A binder to this site on FlhD, a flagellar transcriptional activator from Betaproteobacteria, must cover greasy leucines while satisfying the polar side chains between them. Burying the former is rewarded, but stripping water from the latter costs energy unless a new partner takes its place.

Target sequence: MGKLELSQVQIANLNMLILIAECAKHDNAIACSRFGLDADQAEFLASLDLQDILSLVTHLGDECLFPPRADLVQVLAWPPQLAGALLMVHPAQAARPVRPACPVDGSALP

Starting nanobody: QVQLVESGGGLAKPGGSLRLSCVATGTITDVYSRGWYRQAPGKDRELVAEITSLGFPDYADSVKGRFTISRDDAKNAVYLQMSDLKSEDTAVYYCNIETVWLEGGYVMSYNYWGQGTRVTVSS

Folding the sequences together gives this model.
Amino acid sequence: MGKLELSQVQIANLNMLILIAECAKHDNAIACSRFGLDADQAEFLASLDLQDILSLVTHLGDECLFPPRADLVQVLAWPPQLAGALLMVHPAQAARPVRPACPVDGSALP
Amino acid sequence: QVQLVESGGGLAKPGGSLRLSCVATGTITDVYSRGWYRQAPGKDRELVAEITSLGFPDYADSVKGRFTISRDDAKNAVYLQMSDLKSEDTAVYYCNIETVWLEGGYVMSYNYWGQGTRVTVSS
């Protein structure tokens, strides 16, 4: 009764925002590279606690914040051993700062 | 120990106004929402209004345009301004605070409830 009843789209938005926010809190540059964000976007997301993320998700209704990339079907059809390299040369169309990958710090997320 | 202390209920005439107040004793962290539910005799408890951590209000259709929710974070308080009261607004009104946190990758929640304040609207 009345508690948090999220639609499947809201659950997907929530999970993605939690993931991105946690990454951005750990390392802004990694969040930018991994999720196609600029520094200001990563900083904004890093400032959000779970309660704020949930408030945004419920306010936005059923809007999908993370639609598939335009070339998703092509990407999924590539041989698995090549998919990583091909995604590097066909990025999802977001301009983002170039920064090194997260260094050997394995504590980014559990 | 957290307790929600409600006030402001009572008797009103149709078209009148009341202002409900709820103050939490003690410290509550991880607050997702503060709000008001109501339960009329023989009916299920229903959401009246809530305001979430970023300040987004939500209202039941039956009270939109007549009720206004607000909060004062410094006083740990939430308020419900009720205007243009109608007989169908007669109910026990409960203050609610919902907290949320992550545990093992799952969103967990806990709800605090007040004991209720009665609002009666009658001619």
């Amino acid at each position: 009764m009345g508690k948090l009843e999220l639609s499947q789209v809201q659950i997907a938005n929530l999970n993605m925002l939690i993931l991105i926010a946690e990454c951005a809190k750990h390392d802004n540059a990694i969040a930018c590279s991994r999720f196609g964000l600029d520094a200001d976007q990563a900083e904004f997301l890093a400032s959000l606690d779970l309660q704020d993320i949930l408030s945004l998700v419920t306010h936005l209704g059923d809007e999908c914040l993370f639609p598939p990339r335009a070339d998703l079907v092509q990407v999924l059809a590539w041989p698995p051993q090549l998919a990583g390299a091909l995604l590097m040369v066909h990025p999802a169309q977001a301009a983002r700062p170039v920064r090194p990958a997260c260094p050997v710090d394995g504590s980014a997320l559990p | 120990q957290v307790q929600l202390v409600e006030s402001g209920g009572g008797l009103a005439k149709p078209g009148g106004s009341l202002r409900l107040s709820c103050v939490a004793t003690g410290t509550i962290t991880d607050v997702y929402s503060r709000g008001w539910y109501r339960q009329a005799p023989g009916k299920d408890r229903e959401l009246v209004a809530e305001i979430t951590s970023l300040g987004f209000p939500d209202y039941a259709d039956s009270v939109k345009g007549r009720f206004t929710i607000s909060r004062d974070d410094a006083k740990n308080a939430v308020y419900l301004q009720m205007s243009d009261l109608k007989s169908e607004d007669t109910a026990v009104y409960y203050c609610n605070i919902e907290t949320v946190w992550l545990e093992g990758g799952y969103v967990m929640s806990y709800n605090y409830w007040g004991q209720g304040t009665r609002v009666t609207v009658s001619s």

All structures and binding effects here are computed, not measured. Numbering is sequential along each chain, without an antibody scheme. Mutated residues are the binder's, and their contact partners are the target's. Each design is made from, and compared with, the best so far, called the incumbent.

## Positions 30, 32 and 56

What happens with leucine in place of Asp30, phenylalanine in place of Tyr32 and leucine in place of Phe56?

Predicted affinity falls sharply. In CDR1, Asp30 hydrogen-bonds to Gln51, while Tyr32 lies against the target's Leu54 and Ser55 and hydrogen-bonds to Thr58. In CDR2, Phe56 covers Ser55, Leu56 and His59. The variant cannot be placed reliably, and no single mutation can be blamed.

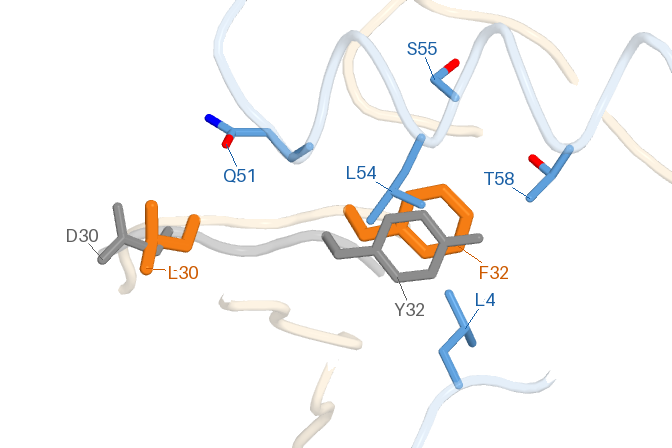
Mutations to Phe32 and Leu30 near Gln51, Leu54 and Thr58, with old side chains gray, new ones orange and target residues blue. These views use one predicted model apiece and draw its polar contacts as dashes; the discussion ignores those that don't recur across predictions.

## Position 53

How does glycine in place of Ser53 fare?

It is predicted to weaken binding greatly. This CDR2 serine hydrogen-bonds to Asp52 and the backbone of Gln51. Glycine removes the hydroxyl and adds flexibility, either of which could explain why no dependable complex emerges.

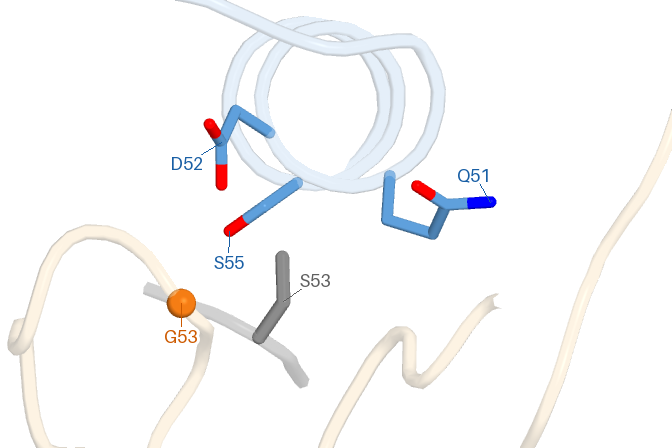
Glycine in place of Ser53, beside Gln51, Asp52 and Ser55.

## Positions 32, 52 and 100

What about arginine in place of both Tyr32 and Val100, with valine in place of Thr52?

The calculation strongly disfavors the combination. Thr52 in CDR2 hydrogen-bonds to Ser55, which valine's side chain cannot do. Val100 in CDR3 nestles against the target's Leu50, Gln51 and Leu54, probably awkward surroundings for a long, charged residue. The variant's position is unresolved.

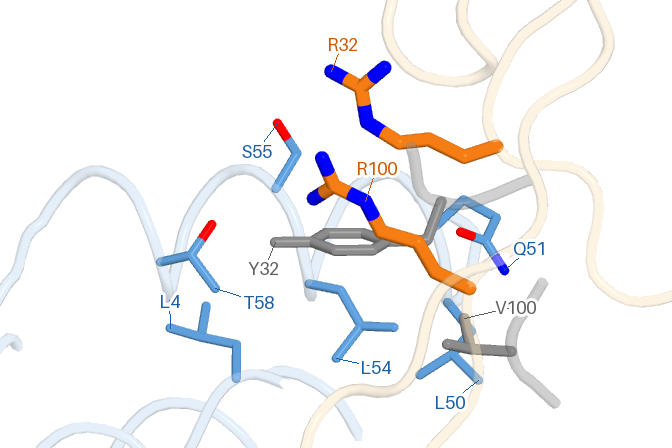
Mutations to Arg100 and Arg32, near Leu50, Gln51 and Leu54.

## Positions 32 and 100

What comes of leucine in place of Tyr32 and glutamine in place of Val100?

The pair is predicted to be highly deleterious. Both original residues touch the target's Leu54. Losing a flat ring and a compact, branched side chain may spoil that fit, though the new placement is too uncertain to tell.

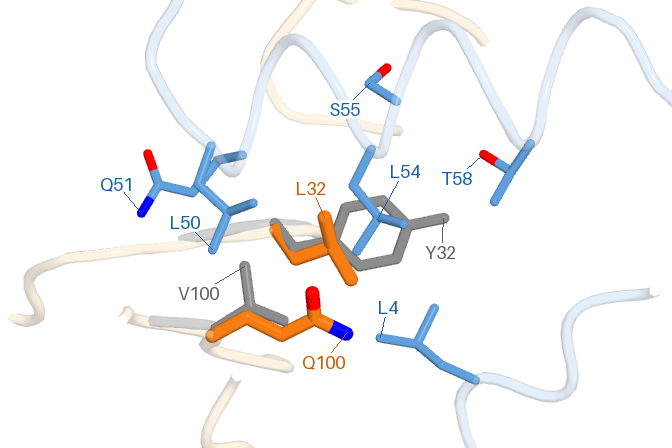
Mutations to Leu32 and Gln100, laid onto the earlier pose near Gln51 and Leu54.

## Positions 56 and 102

And proline in place of Phe56, with tyrosine in place of Leu102?

These are predicted to diminish binding. Proline removes the ring covering Leu56 and His59, and tyrosine adds bulk where CDR3's Leu102 meets Ile18 and Leu50. Either might account for the lack of a convincing complex.

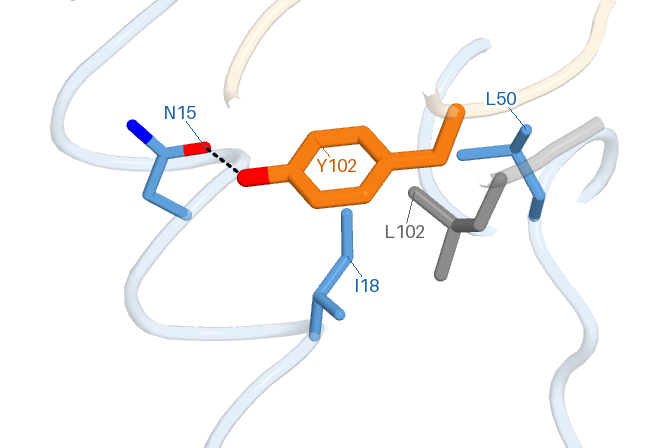
Tyrosine in place of Leu102, near Asn15, Ile18 and Leu50.

## Positions 32, 56 and 57

What follows from histidine in place of Tyr32, tyrosine in place of Phe56 and threonine in place of Pro57?

Predicted affinity drops steeply. Both contacting rings become more polar, and although Pro57 has no lasting contact, it may shape CDR2. With no trustworthy model, these effects cannot be separated.

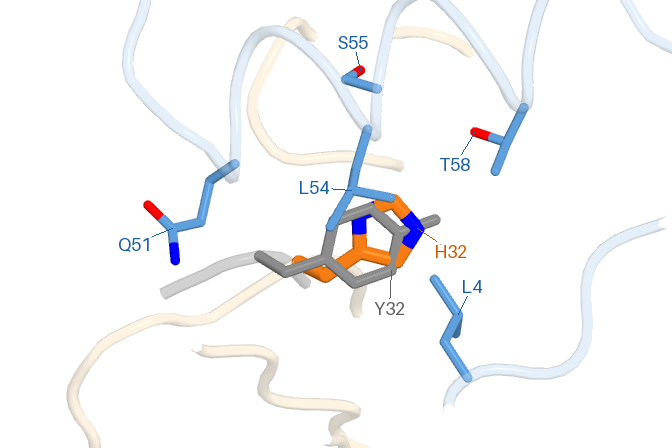
Histidine in place of Tyr32, near Leu54, Ser55 and Thr58.

## Position 52

What does proline in place of Thr52 do?

It is strongly disfavored by the calculation, which settles on no clear binding mode. Like the earlier valine, proline lacks a hydroxyl for Ser55, and it may also distort the loop.

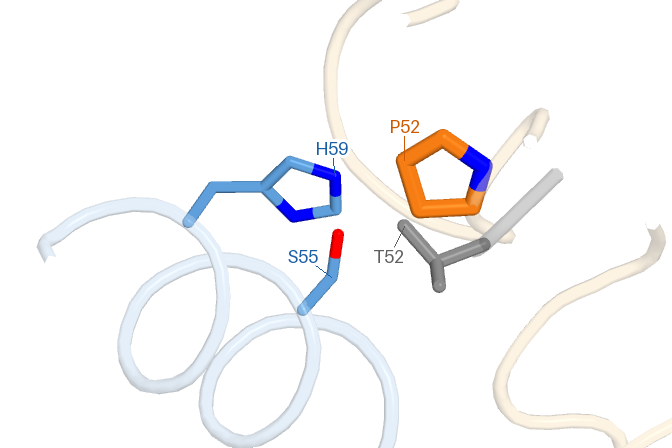
Proline in place of Thr52, beside Ser55 and His59.

## Positions 54 and 109

How do methionine in place of the binder's Leu54 and threonine in place of Ser109 perform?

They are predicted to strengthen binding, and this design becomes the incumbent. In CDR2, the longer methionine keeps leucine's contacts with Asp52, Ser55 and Leu56, reaches Leu48, and adds a backbone hydrogen bond to Ser55. In CDR3, Ser109 had no steady partner, whereas Thr109 touches Leu4 and bonds to Gly2's backbone through both its hydroxyl and its own backbone. Either mutation, or both, may drive the gain.

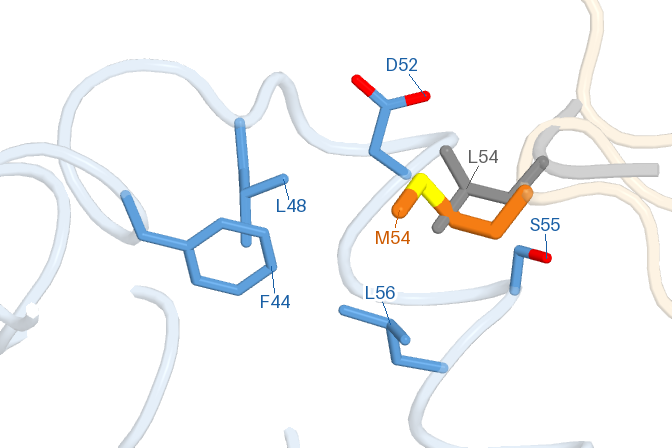
Methionine in place of the binder's Leu54, near Leu48, Asp52, Ser55 and Leu56.

## Positions 32, 53 and 106

What about methionine in place of Tyr32, threonine in place of Ser53 and phenylalanine in place of Tyr106?

The set is predicted to weaken binding severely. Position 32 loses its ring, an extra methyl may crowd position 53 against Gln51 and Asp52, and CDR3's position 106 loses its hydroxyl while starting out against Lys3. No credible complex is available to single out a cause.

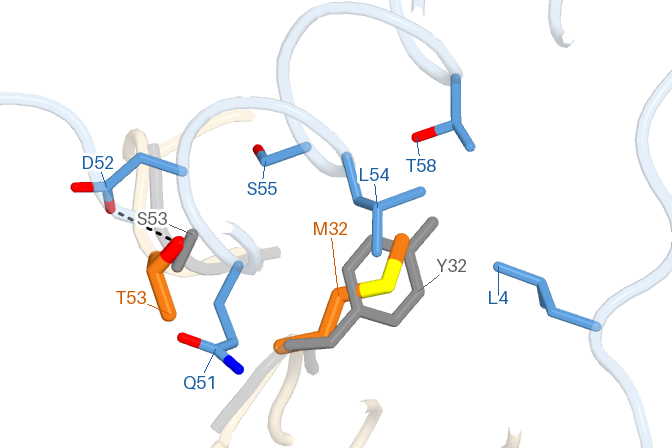
Mutations to Met32 and Thr53, near Gln51, Asp52 and Leu54.

## Position 30

What is the effect of threonine in place of Asp30?

It is predicted to be neutral, so the incumbent stays. Asp30 now only grazes Gln51, and threonine does the same.

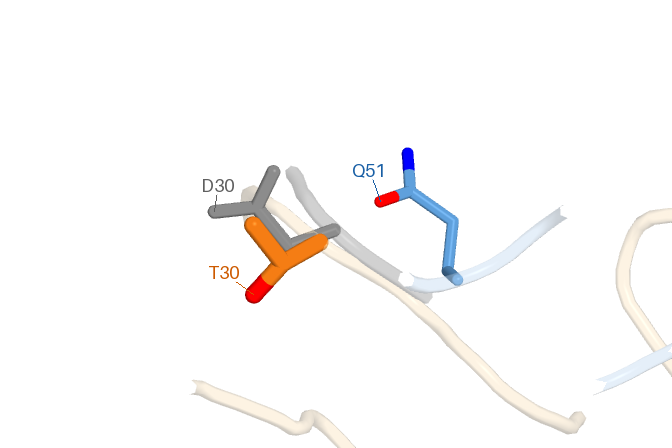
Threonine in place of Asp30, beside Gln51.

## Position 32

How does histidine in place of Tyr32 do on its own?

Predicted affinity plunges, and the binder has no well-defined placement. Histidine is aromatic but smaller and more polar, so it probably covers the target's Leu54 poorly.

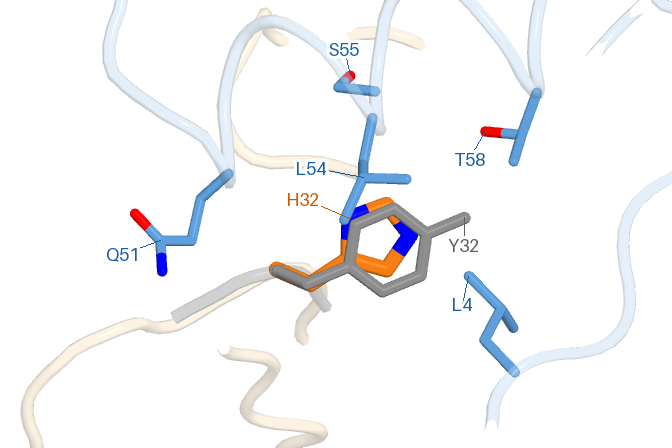
Histidine in place of Tyr32, near Leu54, Ser55 and Thr58.

## Positions 32 and 56

What happens with arginine in place of Tyr32 and leucine in place of Phe56?

They are predicted to diminish binding greatly. The binder shifts: Arg32 touches Gln51 instead of the target's Leu54, Ser55 and Thr58, and its Leu56 finds no stable partner. Thr52 loses Ser55, and Ser53 loses its bond to Gln51's backbone. New CDR3 contacts, from Leu102 to the target's Leu14 and Leu54 and from Gly105 to Leu6, apparently fail to compensate.

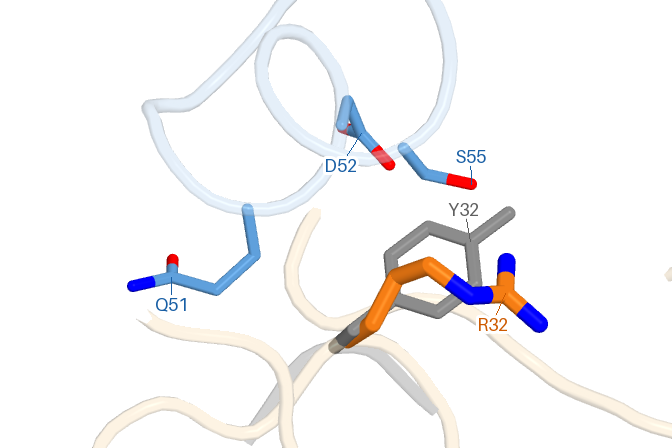
Arginine in place of Tyr32 near Gln51, Asp52 and Ser55, with the old binder laid onto the new pose.

## Position 109

And aspartate in place of Thr109?

This mutation is predicted to be deleterious. Aspartate keeps neither the bonds to Gly2 nor the packing on Leu4. The binder's Trp101, Tyr106 and Val107 also lose contacts with Met1, Lys3 and Leu4, respectively, suggesting that threonine helps secure the target's whole N-terminal stretch.

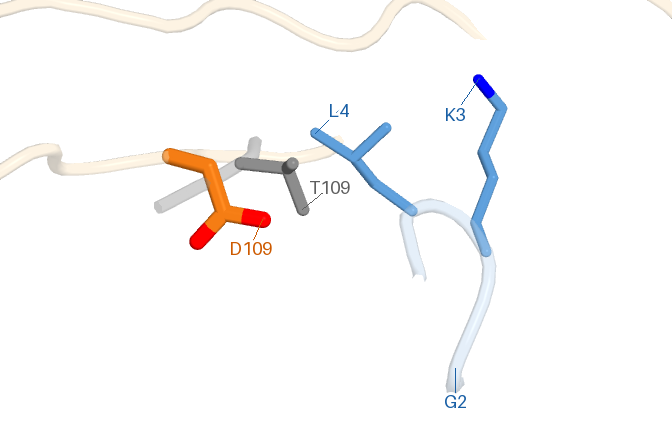
Aspartate in place of Thr109, near Gly2, Lys3 and Leu4.

## Position 30

What does serine in place of Asp30 bring?

Predicted affinity is essentially unchanged. Both residues merely brush Gln51, so the negative charge seems dispensable.

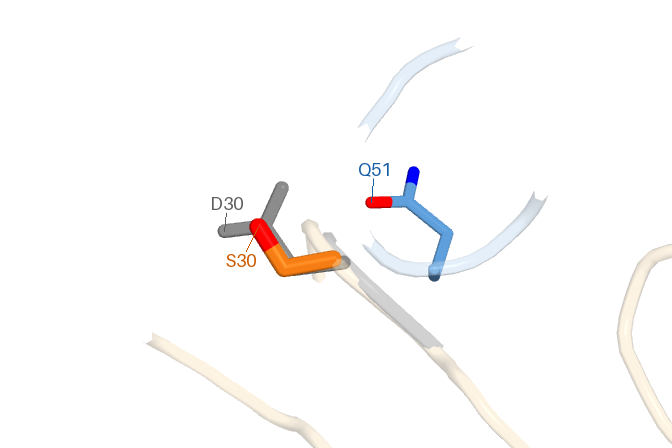
Serine in place of Asp30, beside Gln51.

## Position 98

How does aspartate in place of Glu98 fare?

It is predicted to weaken binding. Shortening this CDR3 side chain removes a faint contact with Leu4, while the binder's Met108 gains one with Met1. Such small changes do not clearly explain the decline.

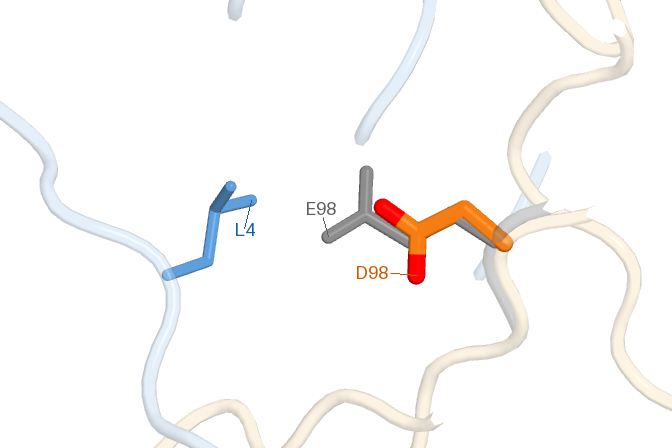
Aspartate in place of Glu98, near Leu4.

## Position 32

What comes of glutamine in place of Tyr32?

The calculation heavily disfavors it and yields no reliable complex. Glutamine can hydrogen-bond but offers the target's Leu54 no broad nonpolar face, which suggests that packing matters more here.

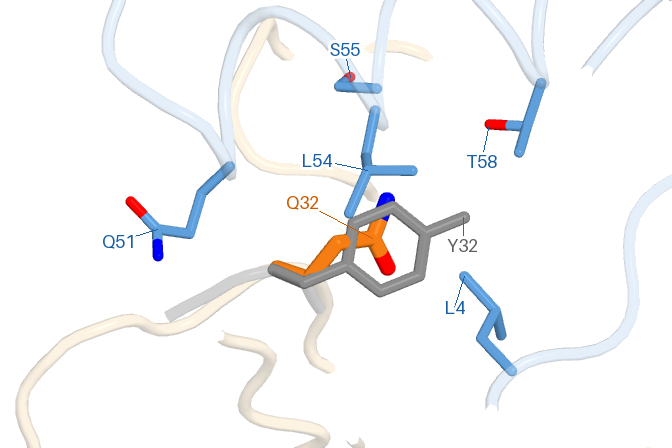
Glutamine in place of Tyr32, near Leu54, Ser55 and Thr58.

## Position 32

What does phenylalanine in place of Tyr32 do on its own?

It is predicted to boost binding and is carried forward in the new incumbent. The ring still rests on the target's Leu54 and Ser55, and the binder's Val107 now reaches that leucine too. The bond to Thr58 disappears, so the ring seems to be what counts. The first design's predicted loss therefore probably involved its other mutations.

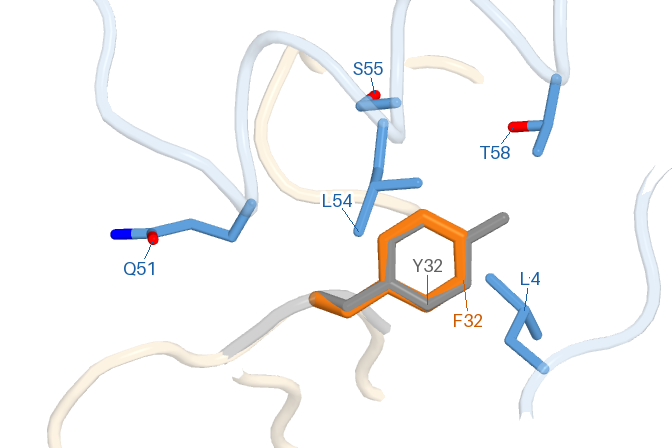
Phenylalanine in place of Tyr32, near Leu4, Leu54, Ser55 and Thr58.

## Position 30

What about histidine in place of Asp30?

The calculation is indifferent, and aspartate stays. Even this larger side chain only skims Gln51.

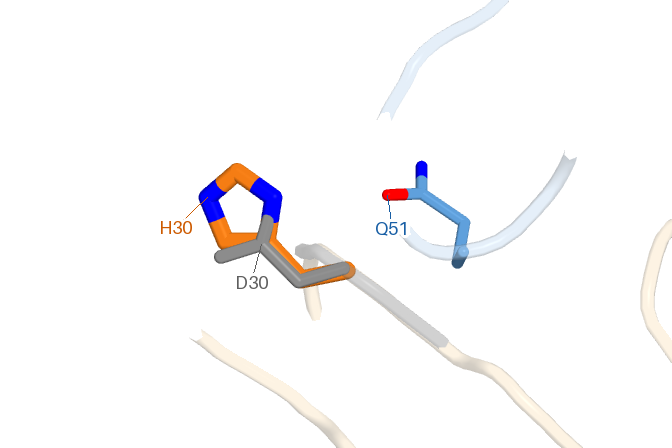
Histidine in place of Asp30, beside Gln51.

## Positions 30, 100 and 106

What follows from asparagine in place of Asp30, threonine in place of Val100 and aspartate in place of Tyr106?

Predicted affinity rises, and all three mutations are kept. Asn30 remains marginal to Gln51. Thr100, shaped much like valine, gives up packing on Leu50 and Gln51 but stays against the target's Leu54 and hydrogen-bonds to Gln51 through side chain and backbone. Asp106 retains tyrosine's contact with Lys3 and adds a salt bridge. These new polar bonds plausibly explain the gain, though no mutation is isolated.

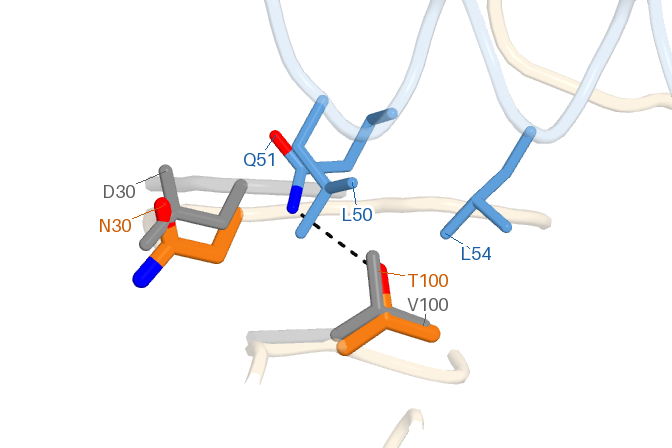
Mutations to Thr100 and Asn30, near Leu50, Gln51 and Leu54.

## What the target wants

The best design overall carries Asn30, Phe32, Met54, Thr100, Asp106 and Thr109. Its interface is modelled with confidence, and it is predicted to bind far better than the start.

Final sequence: QVQLVESGGGLAKPGGSLRLSCVATGTITNVFSRGWYRQAPGKDRELVAEITSMGFPDYADSVKGRFTISRDDAKNAVYLQMSDLKSEDTAVYYCNIETTWLEGGDVMTYNYWGQGTRVTVSS

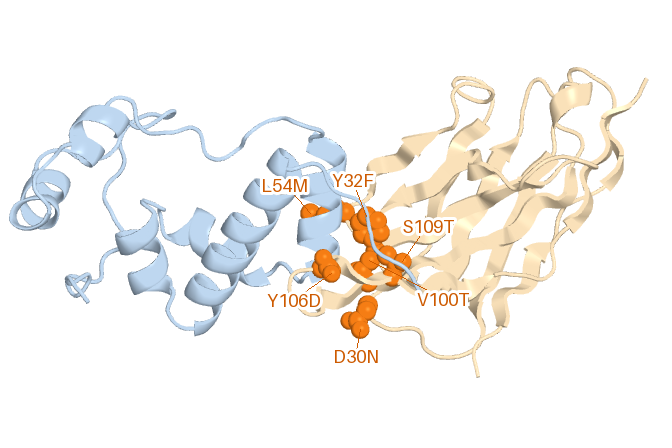
The final complex, target pale blue and binder pale orange, with side chains that differ from the start as orange spheres.

Along the target's helix, the predictions favor a nonpolar aromatic ring at binder position 32, against Leu54, and small hydroxyl side chains at 52 and 53, bonding to Ser55, Gln51 and Asp52. They also support Met54 and Phe56 over the target's Leu56, Thr100 by Gln51 and Leu102 on Leu50, although these positions were changed only in combinations.

At the target's N-terminus, they favor backbone pairing by the binder's Val107 and Thr109, a hydroxyl at 109 for Gly2, and probably an acid at 106 for Lys3. Position 30 tolerates varied polar residues. The predictions argue against histidine or glutamine at 32, proline at 52, glycine at 53 and aspartate at 98 or 109.